# Fitting a three-helix minibinder to a greasy groove with charged edges

The target here is a nicotinamide-nucleotide amidohydrolase family protein from Actinomycetota, possibly one domain of it. The site poses a mixed chemical problem. Its middle is built from small and greasy side chains on helices, which offer little to grip except shape and hydrophobic surface. Its edges carry acids, plus a lysine. A binder has to satisfy both without putting the wrong chemistry in either place.

Nothing below was measured: the structures are computer models, and each outcome is an in silico prediction of binding taken from how the model rated the interface.

Target sequence: MSALLILDHLRASGRKLIFAESLTGGLLADAFIQVPGSSDVVLGSEVTYASELKVALLGVDEDVLAEHGAVSAEVANAMAHGVYAVGLAAADLEPDQLLALATTGNAGPEGEPIGRVFIALTDGSKKKVREFAFDGSRQEIRTQSVTAAVELLREHLAL

Starting binder, a 74-residue minibinder: MEEEILEKLEEYFERAKELGDYDLASMARALENFLERMEEMKRISEEEYKKFLKSVEKAARRIGKKLEEIEKKR

Structure prediction before any mutation:
């Protein structure tokens, strides 16, 4: 429901969507791709699960990773902005034609704190980052992260 | 032309870091890494590569403009 509403809205305004995922592993992009016709809007996702790929593919600064860790507002924002820049270049878009979301967090069963997730959004002029503390199994935390990311985007678009 | 863009992106990355703008630093580094990765594709399609190069150059100019705006406020 929310994914279709978002896709219809973005399509109507000629805007595109791109993702940078860690703990969600592609589930965030899939939430939109499973809707027929999503290719008009969704460019794709970069799944940067290992921190090395956050640096290599998204340009996340090594000093930021060292200081704040991968599960942080700073890294989530950097991921969103890196994939946004790549998306603009790859699809030859103007800044107001693209939105990017990033997810990074601890799905467990190890690490501390389990269920801590950051979700960042940028549309080129505004940025948002939210911290969440989810409960449940590894898969439940990943699924909740997707739902929260979709909700953040829906809220951003005032839908 | 691509070497000039890469040099600018590296400069922009360093300037963004000095300003503490790690979002902008990430954009510059991601574009730099992306262009280096796409450079291998030019042997397959020179026409498509030139289109990518042009759009990366446009994105890099936006980063440069943003840096100037931030530096002016400081």
């Amino acid at each position: 429901m929310s994914a279709l509403l978002i896709l219809d809205h973005l399509r109507a305004s000629g805007r595109k969507l791109i993702f940078a995922e860690s703990l969600t592993g592609g589930l965030l992009a899939d939430a939109f791709i499973q809707v027929p016709g999503s290719s008009d809007v969704v460019l794709g996702s970069e799944v940067t699960y290992a921190s090395e790929l956050k640096v290599a593919l998204l340009g996340v600064d090594e000093d930021v990773l060292a200081e704040h860790g991968a599960v942080s507002a700073e890294v989530a924002n950097a991921m969103a902005h890196g994939v946004y820049a790549v998306g603009l270049a790859a699809a030859d878009l103007e800044p107001d034609q693209l939105l990017a979301l990033a997810t990074t967090g601890n799905a467990g069963p190890e690490g501390e704190p389990i269920g801590r997730v950051f979700i960042a959004l940028t549309d080129g002029s505004k940025k948002k980052v939210r911290e969440f503390a989810f409960d449940g199994s590894r898969q439940e935390i990943r699924t909740q992260s997707v739902t929260a990311a979709v909700e953040l985007l829906r809220e951003h678009l005032a839908l | 032309m691509e070497e000039e863009i890469l040099e600018k992106l590296e400069e922009y990355f360093e300037r963004a870091k000095e300003l503490g703008d790690y979002d902008l630093a990430s954009m510059a580094r991601a574009l730099e890494n992306f262009l280096e990765r796409m450079e291998e594709m030019k042997r397959i399609s020179e026409e498509e590569y030139k289109k990518f190069l042009k759009s990366v150059e446009k994105a890099a100019r936006r980063i440069g403009k943003k840096l100037e705006e931030i530096e002016k406020k400081r």

In the starting model, the binder's helix 2 lies along the middle of the site. Its Met27, Ala30, Leu31 and Phe34 cover target residues such as Leu58, His81, Tyr84, Ala85 and Ala89. Binder Lys17, on helix 1, pairs with target Asp61 and Asp63. Binder Lys58 and Arg62, on helix 3, face target Asp92 and Glu94. Each trial changed the parent sequence, meaning the best design so far.

## Trial 1: R62K

Looking at R62K, the predicted binding verdict was neutral, and the parent sequence stayed. Arg62, near the end of helix 3, had paired with target Glu94 and rested on Pro95. Lys62 lost the salt bridge but kept Pro95, and added Gly124, including a hydrogen bond to its backbone. Those changes may simply have offset each other.

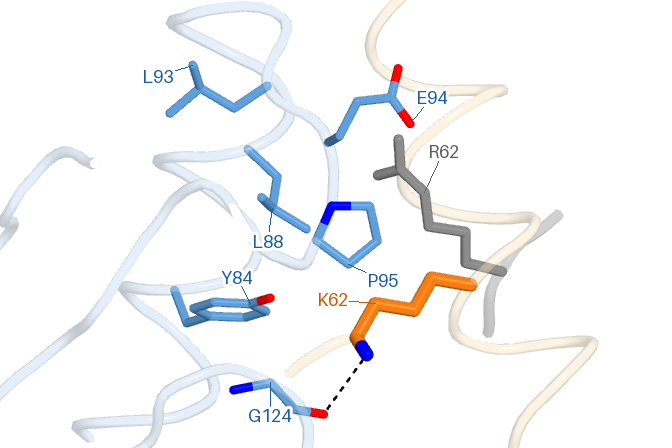
Close-up of R62K, with the old side chain gray, the new one orange and target residues Tyr84, Leu88, Leu93, Glu94, Pro95 and Gly124 blue. Only one of the repeated predictions is pictured each time, with dashes for its possible hydrogen bonds; some don't hold up in repeat predictions, and the text doesn't count them.

## Trial 2: R29F + K58L + R37K

The binder with R29F + K58L + R37K should bind the target far less avidly than the parent sequence, by this prediction, so it was dropped. Arg29 had covered target Gly59, Lys58 had paired with Asp92 and Glu94, and Arg37 had made only marginal contact. The model could not place the new complex reliably. Leucine cannot answer two acids, which probably hurt, but the trial does not separate the substitutions.

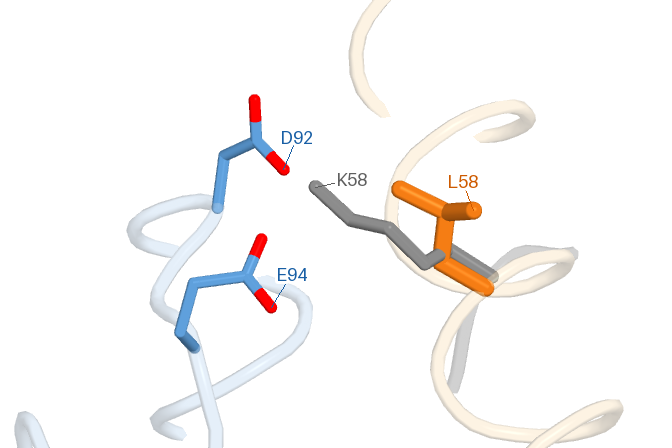
Close-up of K58L, laid onto the earlier design's pose, with target residues Asp92 and Glu94.

## Trial 3: D23F

Modeling suggested that, upon D23F, the binder lost affinity for the target; the parent sequence was kept. Asp23, on helix 2, had formed a salt bridge with target Lys127 and sat against Asn77 and His81. No trustworthy pose came back for Phe23. A likely reason is that phenylalanine has no charge to offer the lysine.

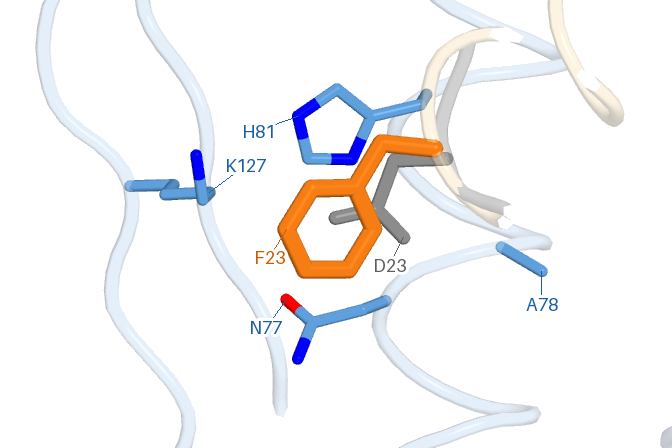
Close-up of D23F, with target residues Asn77, Ala78, His81 and Lys127.

## Trial 4: L31A

Put simply, L31A was predicted to make this binder stick to the target less tightly, and it was not carried forward. Leu31, in the middle of helix 2, had nestled against target Ala85. The variant's pose was too uncertain to read new contacts from. Alanine is nonpolar too, so the lost bulk is the probable culprit.

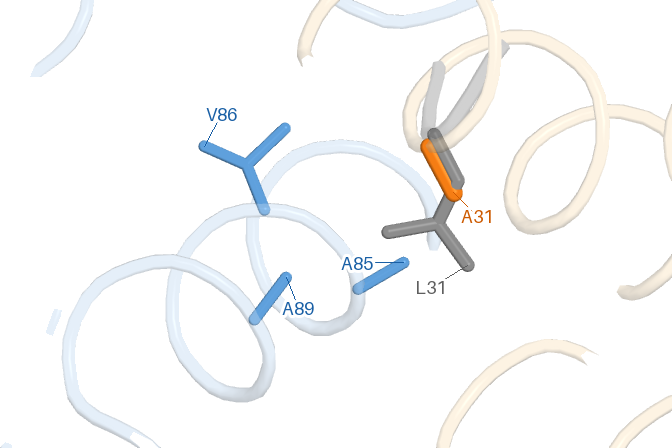
Close-up of L31A, with target residues Ala85, Val86 and Ala89.

## Trial 5: A30V + F52Y + K58P

The A30V + F52Y + K58P mutant should bind the target less avidly than the parent sequence, according to the model, and was set aside. Ala30 had fitted against target Leu58 and Gly82, Phe52 had only grazed Ala89, and Lys58 had paired with Asp92 and Glu94. The new pose was unreliable. Proline brings no charge and tends to disrupt helices, a plausible cause, though the blame cannot be assigned from this trial.

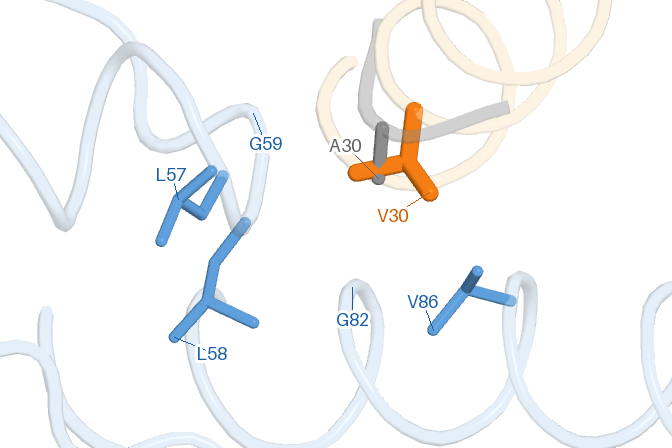
Close-up of A30V, with target residues Leu57, Leu58, Gly59, Gly82 and Val86.

## Trial 6: K17E

Looking at K17E, the predicted binding verdict was unfavorable, and the parent sequence stood. Lys17, on helix 1, had made salt bridges with target Asp61 and Asp63. The model gave no dependable placement for Glu17. The inference is straightforward: a negative side chain facing two aspartates should repel where the lysine attracted.

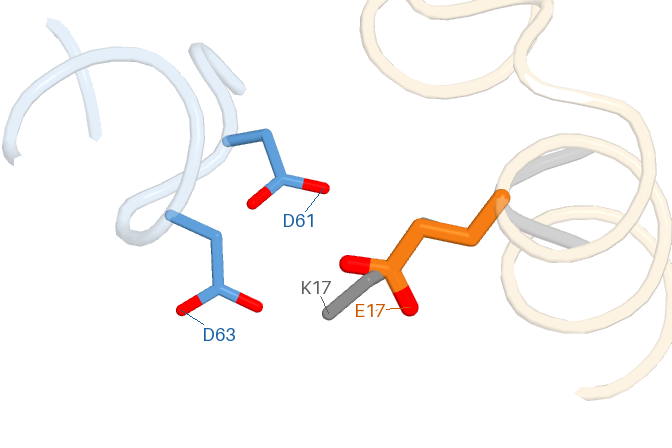
Close-up of K17E, with target residues Asp61 and Asp63.

## Trial 7: R37K

The binder with R37K should bind the target about as avidly as the parent sequence, the model indicated, so the parent was retained. Arg37, toward the end of helix 2, had only brushed target Glu46 and Leu57; Lys37 still grazed Leu57. Swapping one positive side chain for another at a marginal contact plausibly changes little. It also suggests that R37K alone did not cause the large drop in trial 2.

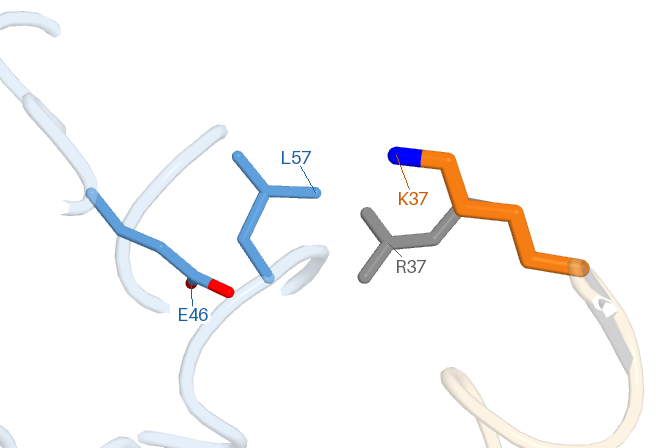
Close-up of R37K, with target residues Glu46 and Leu57.

## Trial 8: D23A

Modeling suggested that, upon D23A, the binder lost affinity for the target, and the substitution was rejected. The Asp23 contacts at stake were the salt bridge with target Lys127 and the packing against Asn77 and His81. The pose was again unreliable. Since small Ala23 and large Phe23 both fell short, the missing negative charge is the likelier explanation than size.

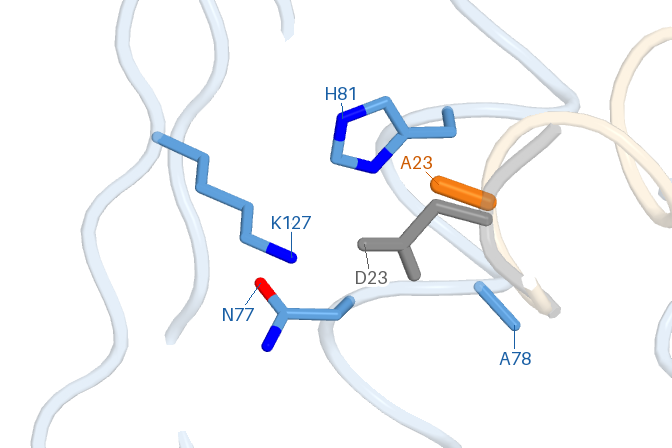
Close-up of D23A, laid onto the earlier design's pose, with target residues Asn77, Ala78, His81 and Lys127.

## Trial 9: F52Y

Put simply, F52Y was predicted to make this binder stick to the target more tightly, and it became part of the parent sequence. Phe52, on helix 3, had only skimmed target Ala89, whereas Tyr52 settled against Ala90. Tyrosine keeps the aromatic ring and adds a polar hydroxyl, which may suit this position better, though the contacts show no hydrogen bond to explain the gain.

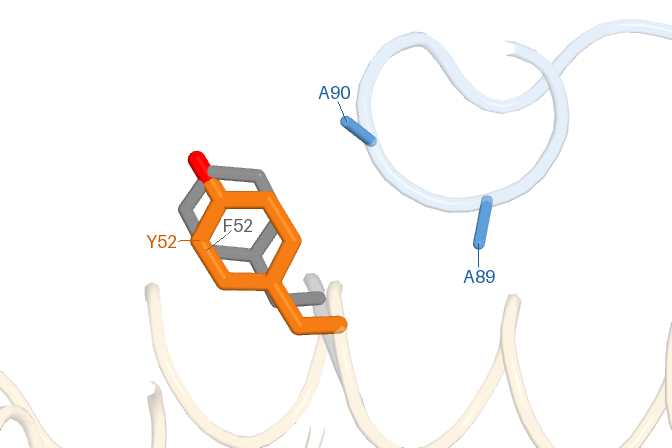
Close-up of F52Y, with target residues Ala89 and Ala90.

## Trial 10: N33W

The N33W mutant should bind the target more avidly than the parent sequence, on the model's reckoning, and was carried forward. Asn33, on helix 2, had made a hydrogen bond to the backbone of target Ala56. Trp33 gave that up and packed against Ala56 instead, while binder Arg62 lost its salt bridge with Glu94. Greasy surface probably suits this spot better than a polar side chain.

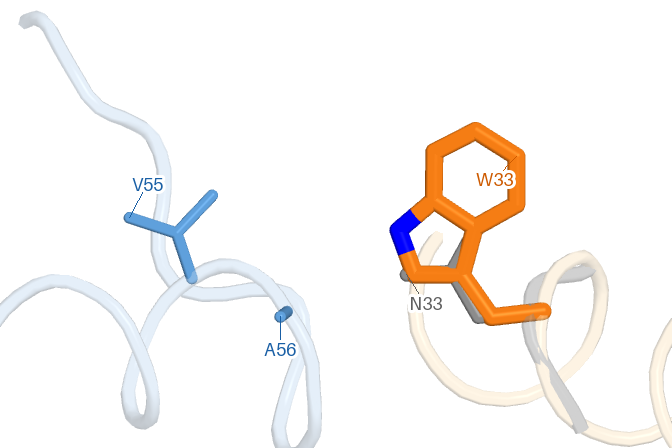
Close-up of N33W, with target residues Val55 and Ala56.

## Trial 11: Y52F

Looking at Y52F, which restored the starting residue, the predicted binding verdict was strongly unfavorable, so Tyr52 stayed. Phe52 made only a faint contact with target Ala90, where Tyr52 had packed. Binder Arg62 regained its salt bridge with Glu94, but Phe13 lost its contact with Asp61. As in trial 9, the hydroxyl appears to matter; the listed contacts do not fully account for so large a drop.

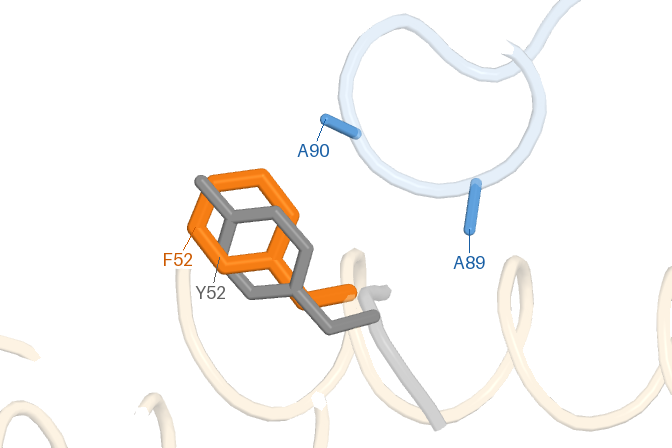
Close-up of Y52F, with target residues Ala89 and Ala90.

## Trial 12: M27E

The binder with M27E should bind the target less avidly than the parent sequence, the model predicted, and Met27 was kept. Met27, on helix 2, had packed against target His81, Tyr84 and Ala85. Glu27 gained a hydrogen bond to His81 but no longer packed on Tyr84. A charged side chain is probably a poor trade for a greasy one here.

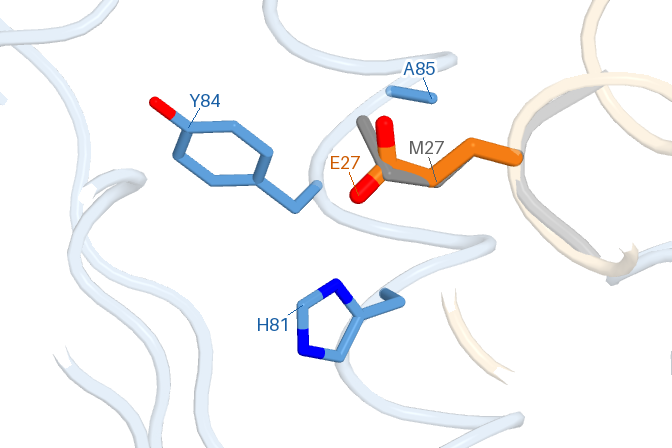
Close-up of M27E, with target residues His81, Tyr84 and Ala85.

## Trial 13: W33M

Modeling suggested that, upon W33M, the binder gained affinity for the target, and Met33 joined the parent sequence. Trp33 had packed against target Ala56; Met33 held that contact and reached Leu57 as well. Both are large and mostly nonpolar, but methionine is slimmer and more flexible, which may let it fit this surface better.

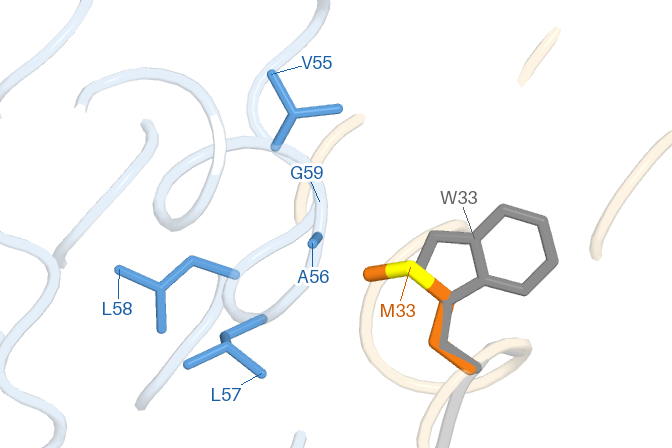
Close-up of W33M, with target residues Val55, Ala56, Leu57, Leu58 and Gly59.

## Trial 14: M27A

Put simply, M27A was predicted to make this binder stick to the target far less tightly, and it went no further. Where Met27 had packed against target His81, Tyr84 and Ala85, Ala27 offered only faint touches to His81, Gly82 and Ala85. Read beside M27E, this suggests that the position needs length and a nonpolar character together.

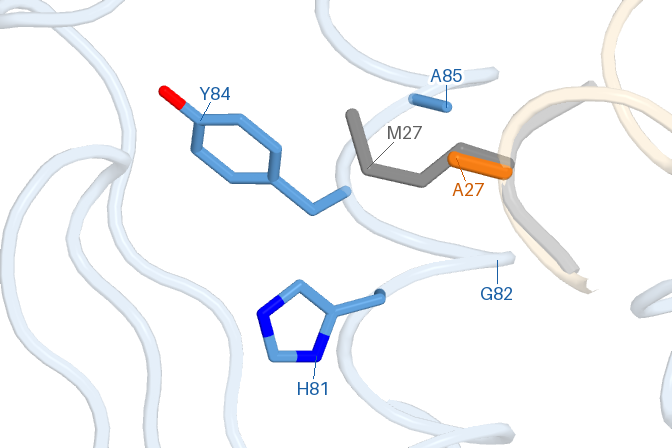
Close-up of M27A, with target residues His81, Gly82, Tyr84 and Ala85.

## Trial 15: K17R + S26A + R62F

The K17R + S26A + R62F mutant should bind the target more avidly than the parent sequence, the model predicted, and it became the new parent. Arg17 kept the salt bridges with target Asp61 and Asp63. Ala26, on helix 2, lost Ser26's hydrogen bonds to the backbone of Leu58 and Ala78 but still packed on Ala78. Phe62 packed on Pro95 and now Gly124. A greasy ring may suit that last patch, but the gain belongs to the set, not to any one member.

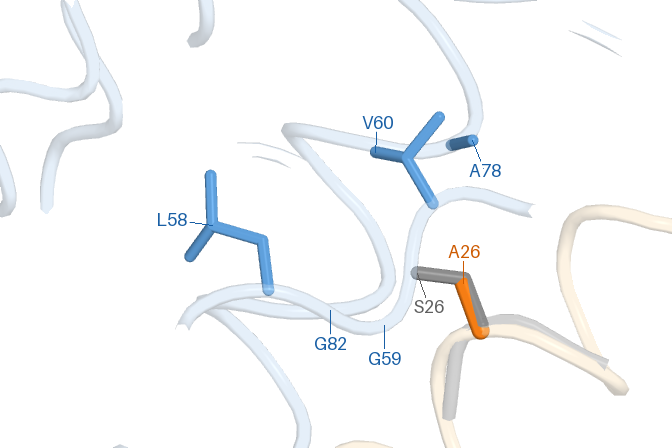
Close-up of S26A, with target residues Leu58, Gly59, Val60, Ala78 and Gly82.

## Trial 16: E14R

Looking at E14R, the predicted binding verdict was neutral, and the parent sequence was retained. Residue 14, on helix 1, had no steady contact with the target either as glutamate or as arginine. Even a reversal of charge probably counts for little that far from the interface.

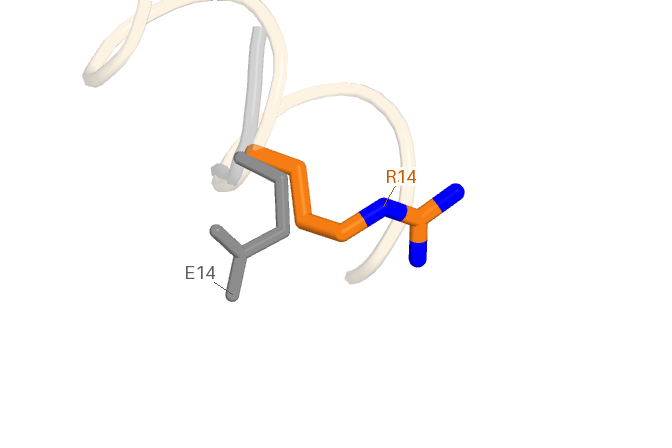
Close-up of E14R, with no target residue near enough to be drawn.

## Trial 17: F34Y

The binder with F34Y should bind the target less avidly than the parent sequence, by the model's estimate, so Phe34 remained. Phe34, on helix 2, had packed on target Ala89 and Ala90; Tyr34 did too, and added Val86. Elsewhere, binder Leu31 lost Ala85 and binder Ala59 lost Leu88. The added hydroxyl probably sits poorly among nonpolar neighbors.

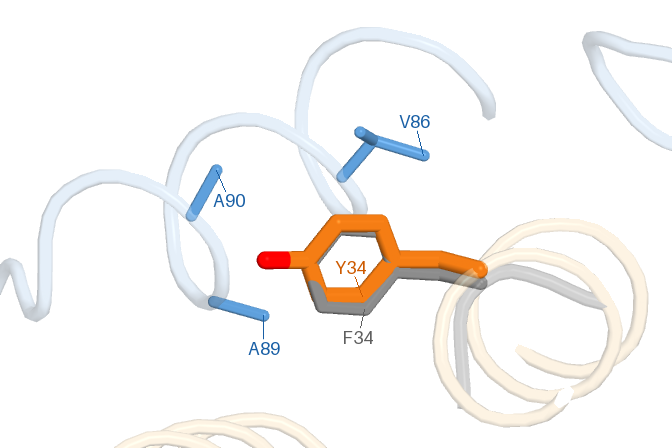
Close-up of F34Y, with target residues Val86, Ala89 and Ala90.

## Trial 18: F62W

Modeling suggested that, upon F62W, the binder retained its affinity for the target, and the parent sequence was unchanged. Trp62 kept Phe62's packing on target Pro95 and Gly124 and extended to Tyr84 and Leu88, while binder Met27 lost its contact with Tyr84. The larger ring may have gained at one place what was given up at another.

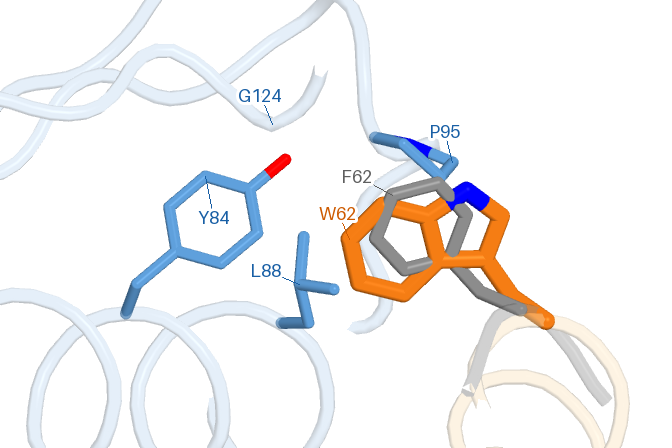
Close-up of F62W, with target residues Tyr84, Leu88, Pro95 and Gly124.

## Trial 19: A25R

Put simply, A25R was predicted to make this binder stick to the target just as before, and it was not adopted. Ala25, on helix 2, had barely met target Gly59. Arg25 formed salt bridges with Asp61 and Asp63, but binder Arg17 lost its own with the same acids. Tyr22 also moved its contact from Asp61 to His68 and Glu74. One arginine seems to have replaced the other.

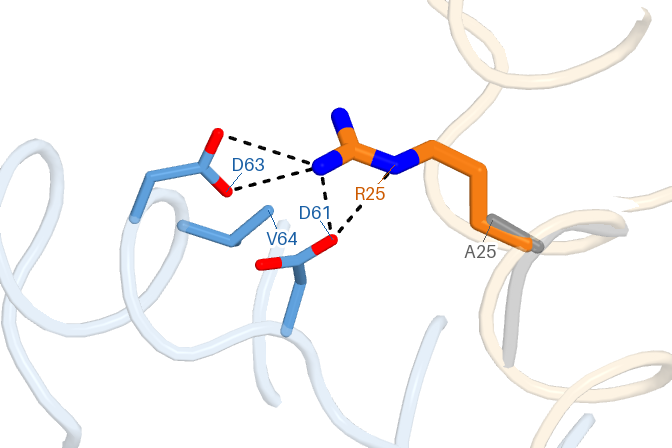
Close-up of A25R, with target residues Asp61, Asp63 and Val64.

## The best design

The best design was the one reached in trial 15. It differs from the start by K17R + S26A + N33M + F52Y + R62F, and is predicted to bind far better.

Final binder sequence: MEEEILEKLEEYFERARELGDYDLAAMARALEMFLERMEEMKRISEEEYKKYLKSVEKAARFIGKKLEEIEKKR

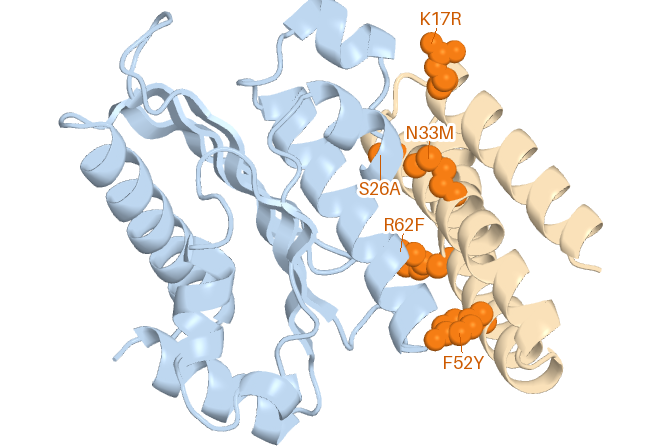
The whole final complex, target pale blue and binder pale orange, with the side chains that differ from the start shown as orange spheres.

## What this target wants from a binder

The predictions favor a nonpolar core on helix 2. Position 27 wants a long, greasy side chain against target His81, Tyr84 and Ala85: both a charged and a short replacement lost ground. Position 31 wants leucine's bulk over Ala85, and position 34 prefers phenylalanine to tyrosine beside Ala89 and Ala90. At position 33, near Ala56 and Leu57, tryptophan beat asparagine and methionine beat tryptophan.

At the edges, charge should be matched to its partner. Position 23 favors aspartate, facing target Lys127. Position 17 favors a positive side chain facing Asp61 and Asp63; glutamate lost ground there, while arginine's merit over lysine was never isolated. A second arginine at position 25 brought no predicted benefit. Lysine at position 58 looks worth keeping for Asp92 and Glu94, although its replacements were tried only alongside other substitutions.

On helix 3, position 52 clearly favors tyrosine over phenylalanine, for reasons the contacts leave partly open. Position 62 is more forgiving: arginine and lysine rated alike, as did phenylalanine and tryptophan, and the aromatic option entered with a winning set. The same caution covers alanine at position 26.

The things to avoid, then, are polar groups in the greasy middle, trimmed side chains where bulk fills the groove, and lost or reversed charges opposite the target's charged residues. Positions 14 and 37 scarcely affected the prediction, so they offer little leverage on binding.